# Substitutions in an antibody Fv against a streptococcal phage protein

A phenylalanine, set on a strand among aliphatic side chains and close to an aspartate, was the most distinctive residue of the site studied here. The target was a phage protein from Streptococcus, and the binder was an antibody Fv. All structures and all effects on binding described below came from a prediction model, and none from laboratory measurement.

Target sequence: MKNRIIDVFKVVNCLLVITVENPDFEDLRVNQFVKIGDKKYRVRSVPMIHSTPPQSVLNRDTFTIDYTDDEWLDKEAVFTTN

Starting Fv: VH: EVQLQESGPSLVKPSQTLSLTCSVTGDSVARNDWSWIRKFPGNKLEYMGYIDYKGKAHYHPSLKSRISITRDTSKNQHYLQLSSVTTEDTATYYCANLGLDYWGEGTLVTVSA VL: DIVLTQSPATLSVTPGDSVSLSCRASQSVEVLLHWYQQKSHESPRLLIKYAERLMSGIPSRFSGSGSGTDFTLSINSVETEDFGMYFCQQSYSSPVTFGGGTKLEIK

Here is the predicted structure of the unmutated complex.
Amino acid sequence: MKNRIIDVFKVVNCLLVITVENPDFEDLRVNQFVKIGDKKYRVRSVPMIHSTPPQSVLNRDTFTIDYTDDEWLDKEAVFTTN
Amino acid sequence: EVQLQESGPSLVKPSQTLSLTCSVTGDSVARNDWSWIRKFPGNKLEYMGYIDYKGKAHYHPSLKSRISITRDTSKNQHYLQLSSVTTEDTATYYCANLGLDYWGEGTLVTVSA
Amino acid sequence: DIVLTQSPATLSVTPGDSVSLSCRASQSVEVLLHWYQQKSHESPRLLIKYAERLMSGIPSRFSGSGSGTDFTLSINSVETEDFGMYFCQQSYSSPVTFGGGTKLEIK
């Protein structure tokens, strides 16, 4: 599964910090979008240094979206330009 | 249980190249991104750059003309080279993972005539 | 480059005191601000990621807060093992930068 969400850190009322394994995206810019489950979110940022989930995970990257109470662990993230 | 250890000479003469090795155990160099950081006298930390899992290096702009970060996945090591050193390059050098939550013990490198 | 300004430069306290250490960024880093402890002759140790996420194995007397440009590391009831240097670090934009540090020392 590409872009499998392996870590979600919730900064309540601010944002989610999401880490995926097997990423298929390159340098993201603010104003790109991601679909997770049946919902679509604006990507807020792509940190220069990605999150440090369990070290056994190959190929990973991190991005942020606006805060939500939804549970996205183990879901696929599908990046879009619209 | 990831462990990192820096090795190399502790004394380098001005104008020479500083060369350090980071040996990694508990993880594969080929599977992750690996950083070099240095701490100057006076407690100033500088992020020097990293090598990504694809083998591409990324450098601090101020060092780009003098720095090289490479790896050898068969030895599970990654390397720092800093050319044309001056006394201002005297620092404790650390290797770390990209997330900066696993650090080596650090090695003091003094640049002196 | 994003400049991180830590204050105070030195904080002298008695064990049992509660303290707050400040980190101010020259532009917003959202929550991508991290805190490290470094004791004499040791490597830096990550305490807090993303402004407020306490790392596993770090005592609960440590906490972090803030977003945007103003961040705080708090230590409730300082213990003798807490003395040392504290650094903030941002991962919002290249290049990654660190603050100048706060020295926590015994009064």

The prefixes H: and L: mark the binder's heavy and light chains, and target residues carry no prefix. Numbering is sequential along each chain. Each step modified the parent, the best design up to that point.

In the starting model, the phenylalanine, F9, lay against L:Y50, L:E52 and L:R53 of CDR-L2. CDR-L1 and CDR-L3 reached R44, S45 and P47, while the heavy chain met the target's loop residues I49 and L58.

## Step 1: H:R31I, L:V31S and L:Y50L

Predicted binding with H:R31I, L:V31S and L:Y50L worsened. In the parent, H:R31 of CDR-H1 rested on L58, L:V31 of CDR-L1 on V11 and L15, and L:Y50 on F9 and V17. The variant could not be placed reliably, so its contacts were unknown. A polar serine and the loss of an aromatic ring may have left the hydrophobic strands less well covered. The parent was kept.

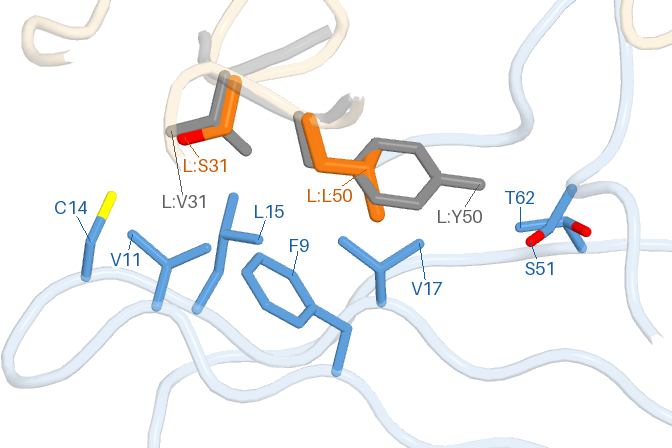
L:Y50L and L:V31S near F9, V11, L15 and V17, with the variant laid onto the parent's pose, old side chains in gray, new ones in orange and target residues in blue. The close-ups each come from a single predicted structure, whose polar contacts are dashed; the description keeps to bonds found in a majority of the models.

## Step 2: L:E52I, L:R53V and L:S93F

The model's guess was that L:E52I, L:R53V and L:S93F left binding about unchanged. L:E52 and L:R53 had both leaned on F9, and the arginine also formed a salt bridge with D7. L:S93 in CDR-L3 had no stable partner. Valine cannot form that bridge, so added hydrophobic surface may have compensated, but the pose was too uncertain to tell. The parent stayed.

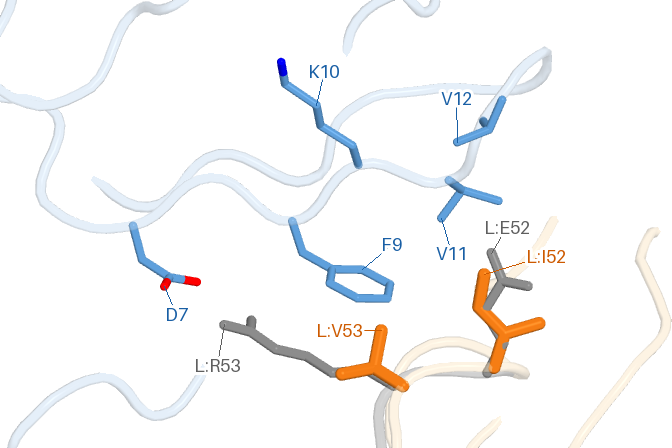
L:R53V and L:E52I beside D7, F9 and V11, with the variant laid onto the parent's pose.

## Step 3: H:D33Y and L:V31M

With H:D33Y and L:V31M, the binder was predicted to hold the target less tightly. H:D33 in CDR-H1 had made no consistent contact, whereas L:V31 fitted against V11 and L15. Both replacements were larger and may have crowded the interface, though no dependable pose emerged to show it. Neither was kept.

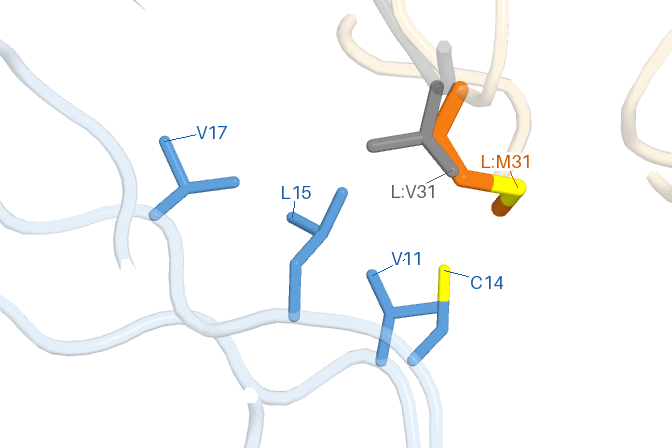
L:V31M beside V11, C14, L15 and V17.

## Step 4: L:R53S and L:S94T

The L:R53S, L:S94T variant underperformed the parent in predicted binding. L:S94 in CDR-L3 had no regular contact, and the variant's position was unresolved. Serine offers neither a charge for D7 nor much surface for F9. The valine of step 2 at least offered nonpolar surface, which might explain the difference, although the accompanying substitutions also differed. The parent was retained.

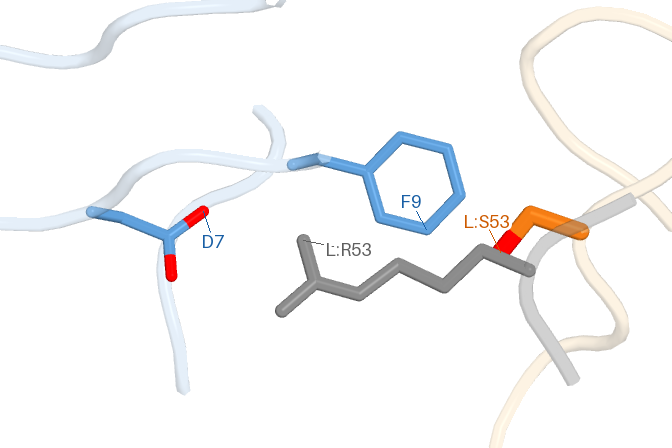
L:R53S beside D7 and F9.

## Step 5: H:R31G, H:D101T and L:Y50H

Modelled binding with H:R31G, H:D101T and L:Y50H declined. Glycine removed the side chain that had met L58, and threonine replaced a CDR-H3 aspartate that only grazed T52. Histidine offered F9 and V17 a smaller, more polar ring. No trustworthy pose resulted, and the variant was dropped. As in step 1, H:R31 and L:Y50 changed together, so their effects could not be separated.

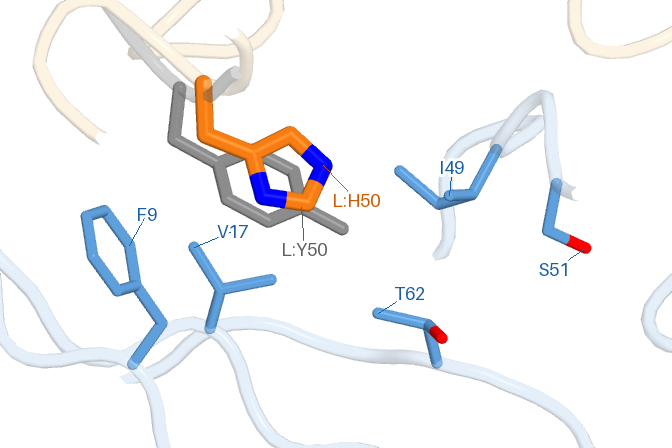
L:Y50H near F9, V17 and S51.

## Step 6: H:L98G, H:D101E and L:E52S

The prediction was that H:L98G, H:D101E and L:E52S greatly strengthened binding. Where the aspartate had hardly reached T52, H:E101 lay against S51 and hydrogen-bonded to S51 and T52, including the T52 backbone. Glutamate's extra methylene plausibly brought the carboxylate within range.

The other substitutions gave up packing: H:G98 in CDR-H3 only brushed I49 and H50, where leucine had pressed on I49, and L:S52 scarcely met F9. Removing the leucine may have let the target loop settle closer, since H:R31 gained contact with Q55 and a hydrogen bond to the V57 backbone, and H:N32 bonded to T52. All three substitutions entered the new parent.

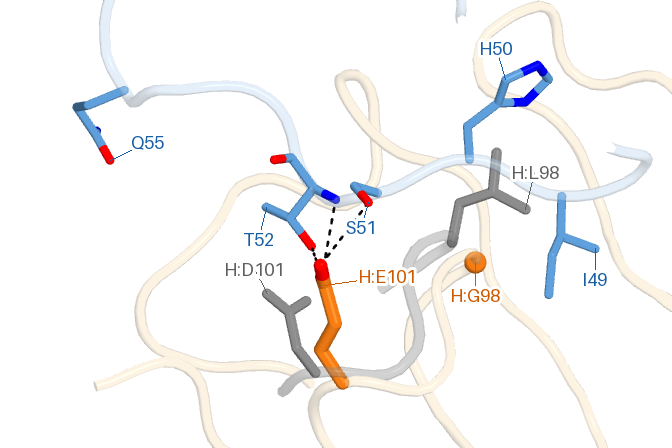
H:D101E and H:L98G beside I49, H50, S51 and T52.

## Step 7: H:E101I, L:L32V and L:R53W

With H:E101I, L:L32V and L:R53W, the binder appeared in the model to bind far less tightly. Isoleucine could not supply the glutamate's hydrogen bonds to S51 and T52. Valine shortened the CDR-L1 side chain resting on P47, and tryptophan removed the charge facing D7. Any of these could have contributed, and the pose was unreliable. The parent stood.

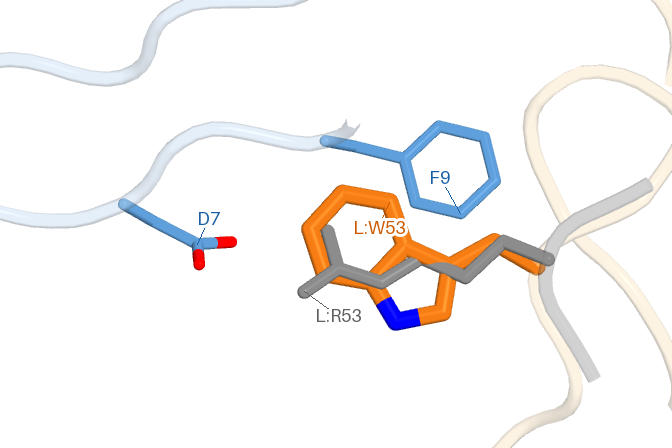
L:R53W beside D7 and F9.

## Step 8: H:G98N, H:E101D and L:S52T

The H:G98N, H:E101D, L:S52T variant fell below the parent in computed binding. H:D101 held no steady contact, while H:N98 and L:T52 remained marginal to I49 and F9, respectively. The pose shifted, bringing L:V96 onto I49 but costing H:R31 and H:N32 the contacts gained in step 6. Since aspartate retained the charge, the result suggested that reach mattered at H:101, although the substitution was not isolated. The variant was discarded.

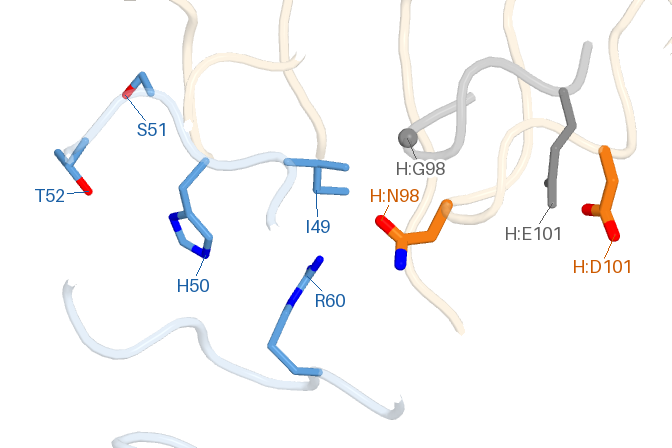
H:E101D and H:G98N near I49, H50, S51 and T52.

## Step 9: H:Y102I and L:S91I

Predicted binding with H:Y102I and L:S91I improved. L:S91 in CDR-L3 had touched I49 and formed a backbone-to-backbone hydrogen bond with M48. Isoleucine preserved both and extended to P47, a reasonable match for this nonpolar stretch. In CDR-H3, H:I102 lost the tyrosine's faint contact with T52. L:Y50 gained a hydrogen bond to S51, while H:R31 and H:N32 lost their step 6 contacts, which therefore seemed dispensable here. Both substitutions were carried forward.

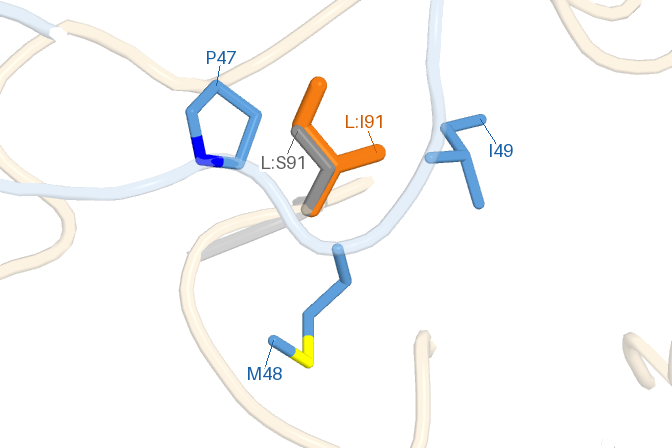
L:S91I beside P47, M48 and I49.

## Step 10: L:E30D and L:I91S

The model suggested that L:E30D and L:I91S weakened binding. L:D30 in CDR-L1 kept the glutamate's salt bridge with R44 and hydrogen bond to S45, but no longer lay against R44. L:S91 kept the backbone bond to M48 and lost the packing against P47 and I49. Elsewhere, H:E101 traded a hydrogen bond to T52 for one to S51, and L:S94 met M48. Reduced nonpolar contact at L:91 was a plausible cause. The parent was kept.

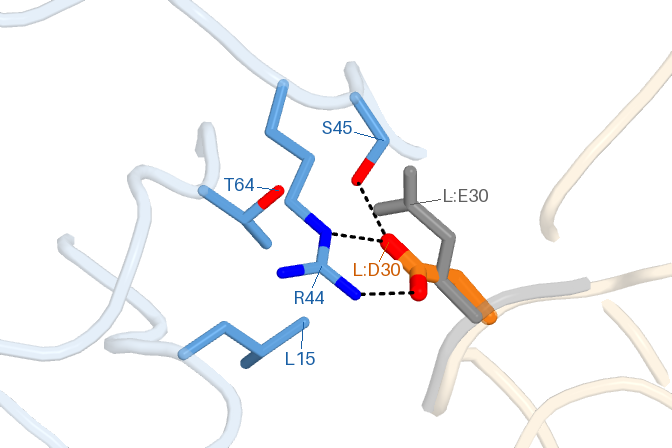
L:E30D near L15, R44 and S45.

## Step 11: H:L100V, L:E30I and L:S52G

With H:L100V, L:E30I and L:S52G, the binder was expected to bind much less tightly. L:I30 rested on L15 but formed neither the salt bridge with R44 nor the hydrogen bond to S45. H:V100 in CDR-H3 and L:G52 only skimmed I49 and F9, respectively, like their predecessors. The missing acid was thus the likeliest explanation, and none of the substitutions was retained.

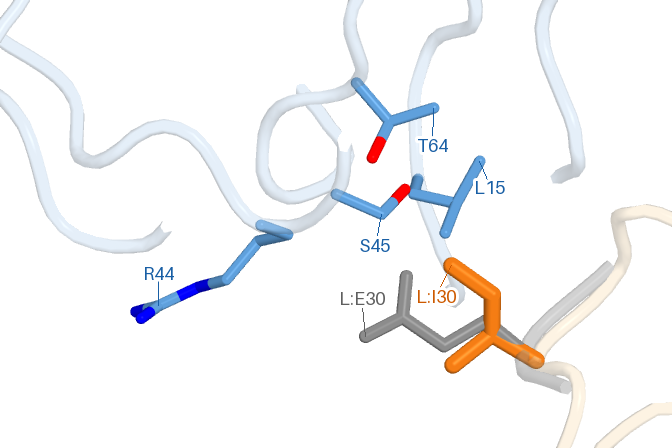
L:E30I near L15, R44 and S45.

## Step 12: L:R53D and L:Y92L

The L:R53D, L:Y92L variant fell far short of the parent in predicted binding. L:D53 still touched F9, but it lost the salt bridge and put a negative charge near D7, where repulsion would be expected. In CDR-L3, L:Y92 had lain against S45, whereas leucine made only glancing contact with S45, V46 and M48. L:E30 also lost its hydrogen bond to S45. Either substitution could have been costly, and the parent remained.

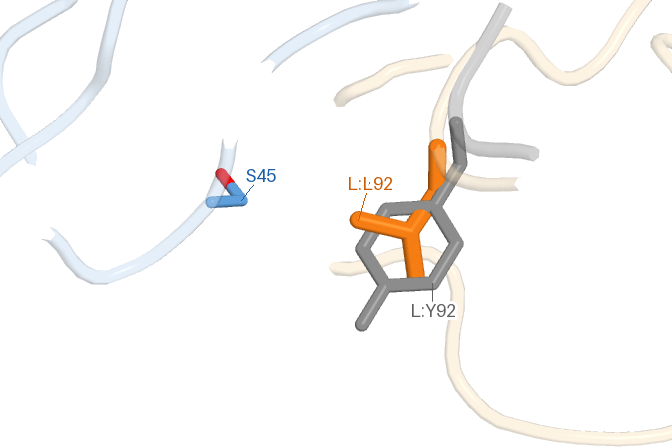
L:Y92L beside S45.

## Step 13: L:E30D and L:S93G

Computed binding with L:E30D and L:S93G improved. L:D30 preserved the R44 salt bridge and touched L15, while giving up the packing against R44 and the bond to S45. L:G93, like the serine, barely reached M48, but neighbouring L:S94 now settled against it. Glycine may have eased the conformation of CDR-L3, though the contacts did not clearly explain the gain. Both substitutions joined the parent. Aspartate was evidently acceptable at L:30, which pointed to L:I91S as the likelier liability in step 10.

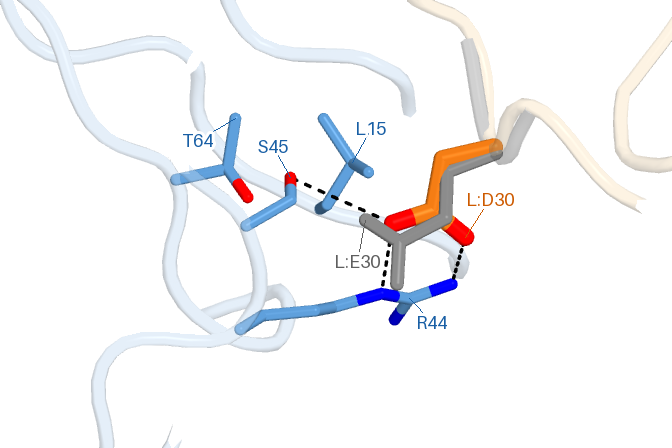
L:E30D near L15, R44 and S45.

## Step 14: H:N97S, L:M55E and L:I91V

The model's estimate was that H:N97S, L:M55E and L:I91V strengthened binding. L:V91 lost contact with P47 but kept I49 and the backbone bond to M48, so a smaller hydrophobic residue seemed sufficient. H:S97 in CDR-H3 remained at the fringe of T52, and CDR-L2 position L:55 had no steady contact before or after.

The effect may have been indirect. H:N32 now lay against T52 and hydrogen-bonded to it, and H:E101 gained packing against S51. Meanwhile, the contacts of H:R31 with L58, L:Y50 with S51 and L:S94 with M48 were lost. All three substitutions were carried forward.

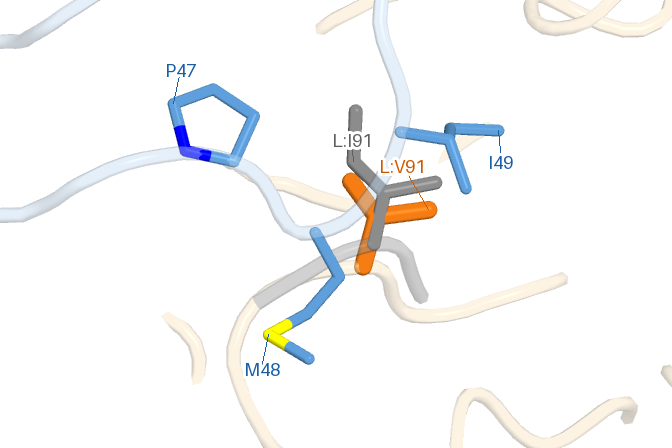
L:I91V beside P47, M48 and I49.

## Step 15: H:D33S and L:S52R

With H:D33S and L:S52R, the binder appeared far weaker in the predictions. Although unengaged at the start, H:D33 by now formed a hydrogen bond to H50 and a salt bridge with R60. The shorter, neutral serine lost both and only brushed H50, L58 and N59. The H:N32 bond to T52 and the L:Y92 contact with S45 also disappeared. New contacts, L:R52 against V11 and a salt bridge from H:K54 to E26, apparently did not compensate. The parent was retained.

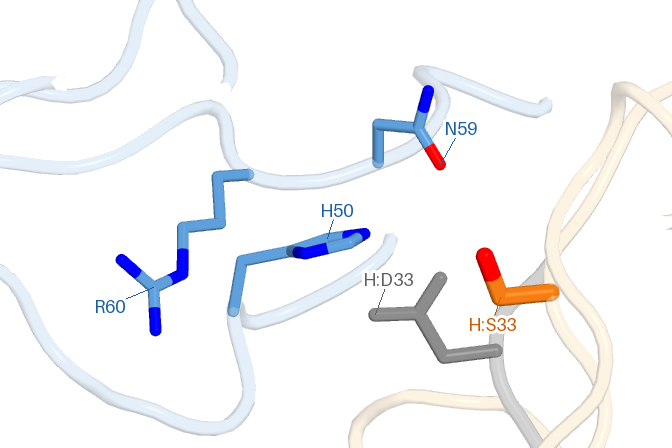
H:D33S near H50, N59 and R60.

## Step 16: H:G98K, L:D30Y and L:R53N

The H:G98K, L:D30Y, L:R53N variant greatly underperformed the parent in modelled binding. L:Y30 lay against C14 and L15, and L:N53 against F9, but the salt bridges with R44 and D7 were gone. H:K98 made only light contacts around M48 to H50 and with D61. The pose shifted: H:R31 regained L58 and H:Y53 bonded to N59, while H:N32 left T52 and H:D33 lost its bond to H50. Lost charge pairs and added bulk at H:98 probably contributed, and the parent was kept.

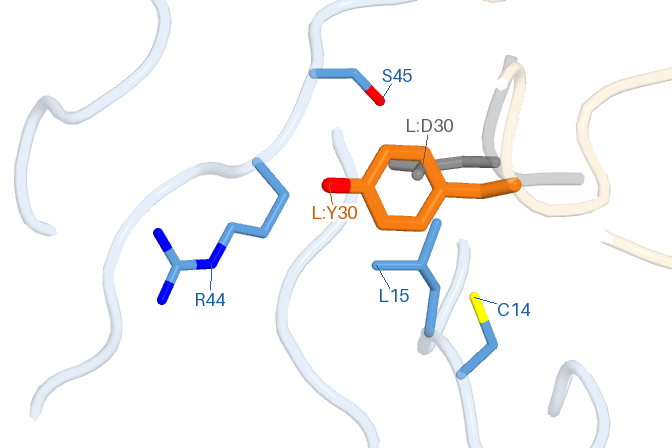
L:D30Y near C14, L15, R44 and S45.

## The resulting design

The best design was the variant from step 14. Its interface was modelled with confidence, and its predicted binding was far better than that of the starting Fv. It carried H:N97S, H:L98G, H:D101E, H:Y102I, L:E30D, L:E52S, L:M55E, L:S91V and L:S93G.

Final Fv: VH: EVQLQESGPSLVKPSQTLSLTCSVTGDSVARNDWSWIRKFPGNKLEYMGYIDYKGKAHYHPSLKSRISITRDTSKNQHYLQLSSVTTEDTATYYCASGGLEIWGEGTLVTVSA VL: DIVLTQSPATLSVTPGDSVSLSCRASQSVDVLLHWYQQKSHESPRLLIKYASRLESGIPSRFSGSGSGTDFTLSINSVETEDFGMYFCQQVYGSPVTFGGGTKLEIK

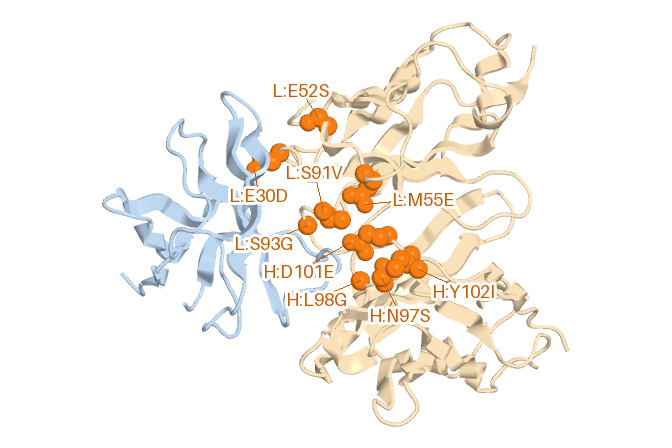
The whole final complex, with the target in pale blue, the binder in pale orange and the side chains that differ from the start as orange spheres.

## What the predictions favored against this target

Because every step combined substitutions, these preferences were inferences. Along the target's loop, the predictions favored a long acidic side chain at H:101 for S51 and T52, supported by H:N32, and glycine at H:98. Next to it, H:G99 bonded backbone to backbone with H50. The nonpolar stretch from P47 to I49 suited hydrophobic partners: valine or isoleucine at L:91, together with L:L32, L:V96, H:L100 and H:Y47.

On the strands, the favored design kept L:Y50 against F9 and V17, L:V31 against V11 and L15, and L:Y92 against S45. Complementary charges surrounded these contacts, with an acid at L:30 for R44, aspartate at H:33 for R60 and H50, and arginine at L:53 for D7 and F9. That arginine was replaced without predicted loss only once, in an early variant with an uncertain pose.

The combinations to avoid, by these predictions, were those that removed the acids at L:30 or H:33, shortened or neutralized H:E101, restored serine at L:91, added bulk at H:98 or placed a negative charge beside D7. New hydrophobic contacts at L:30 did not appear to make up for the lost salt bridge with R44.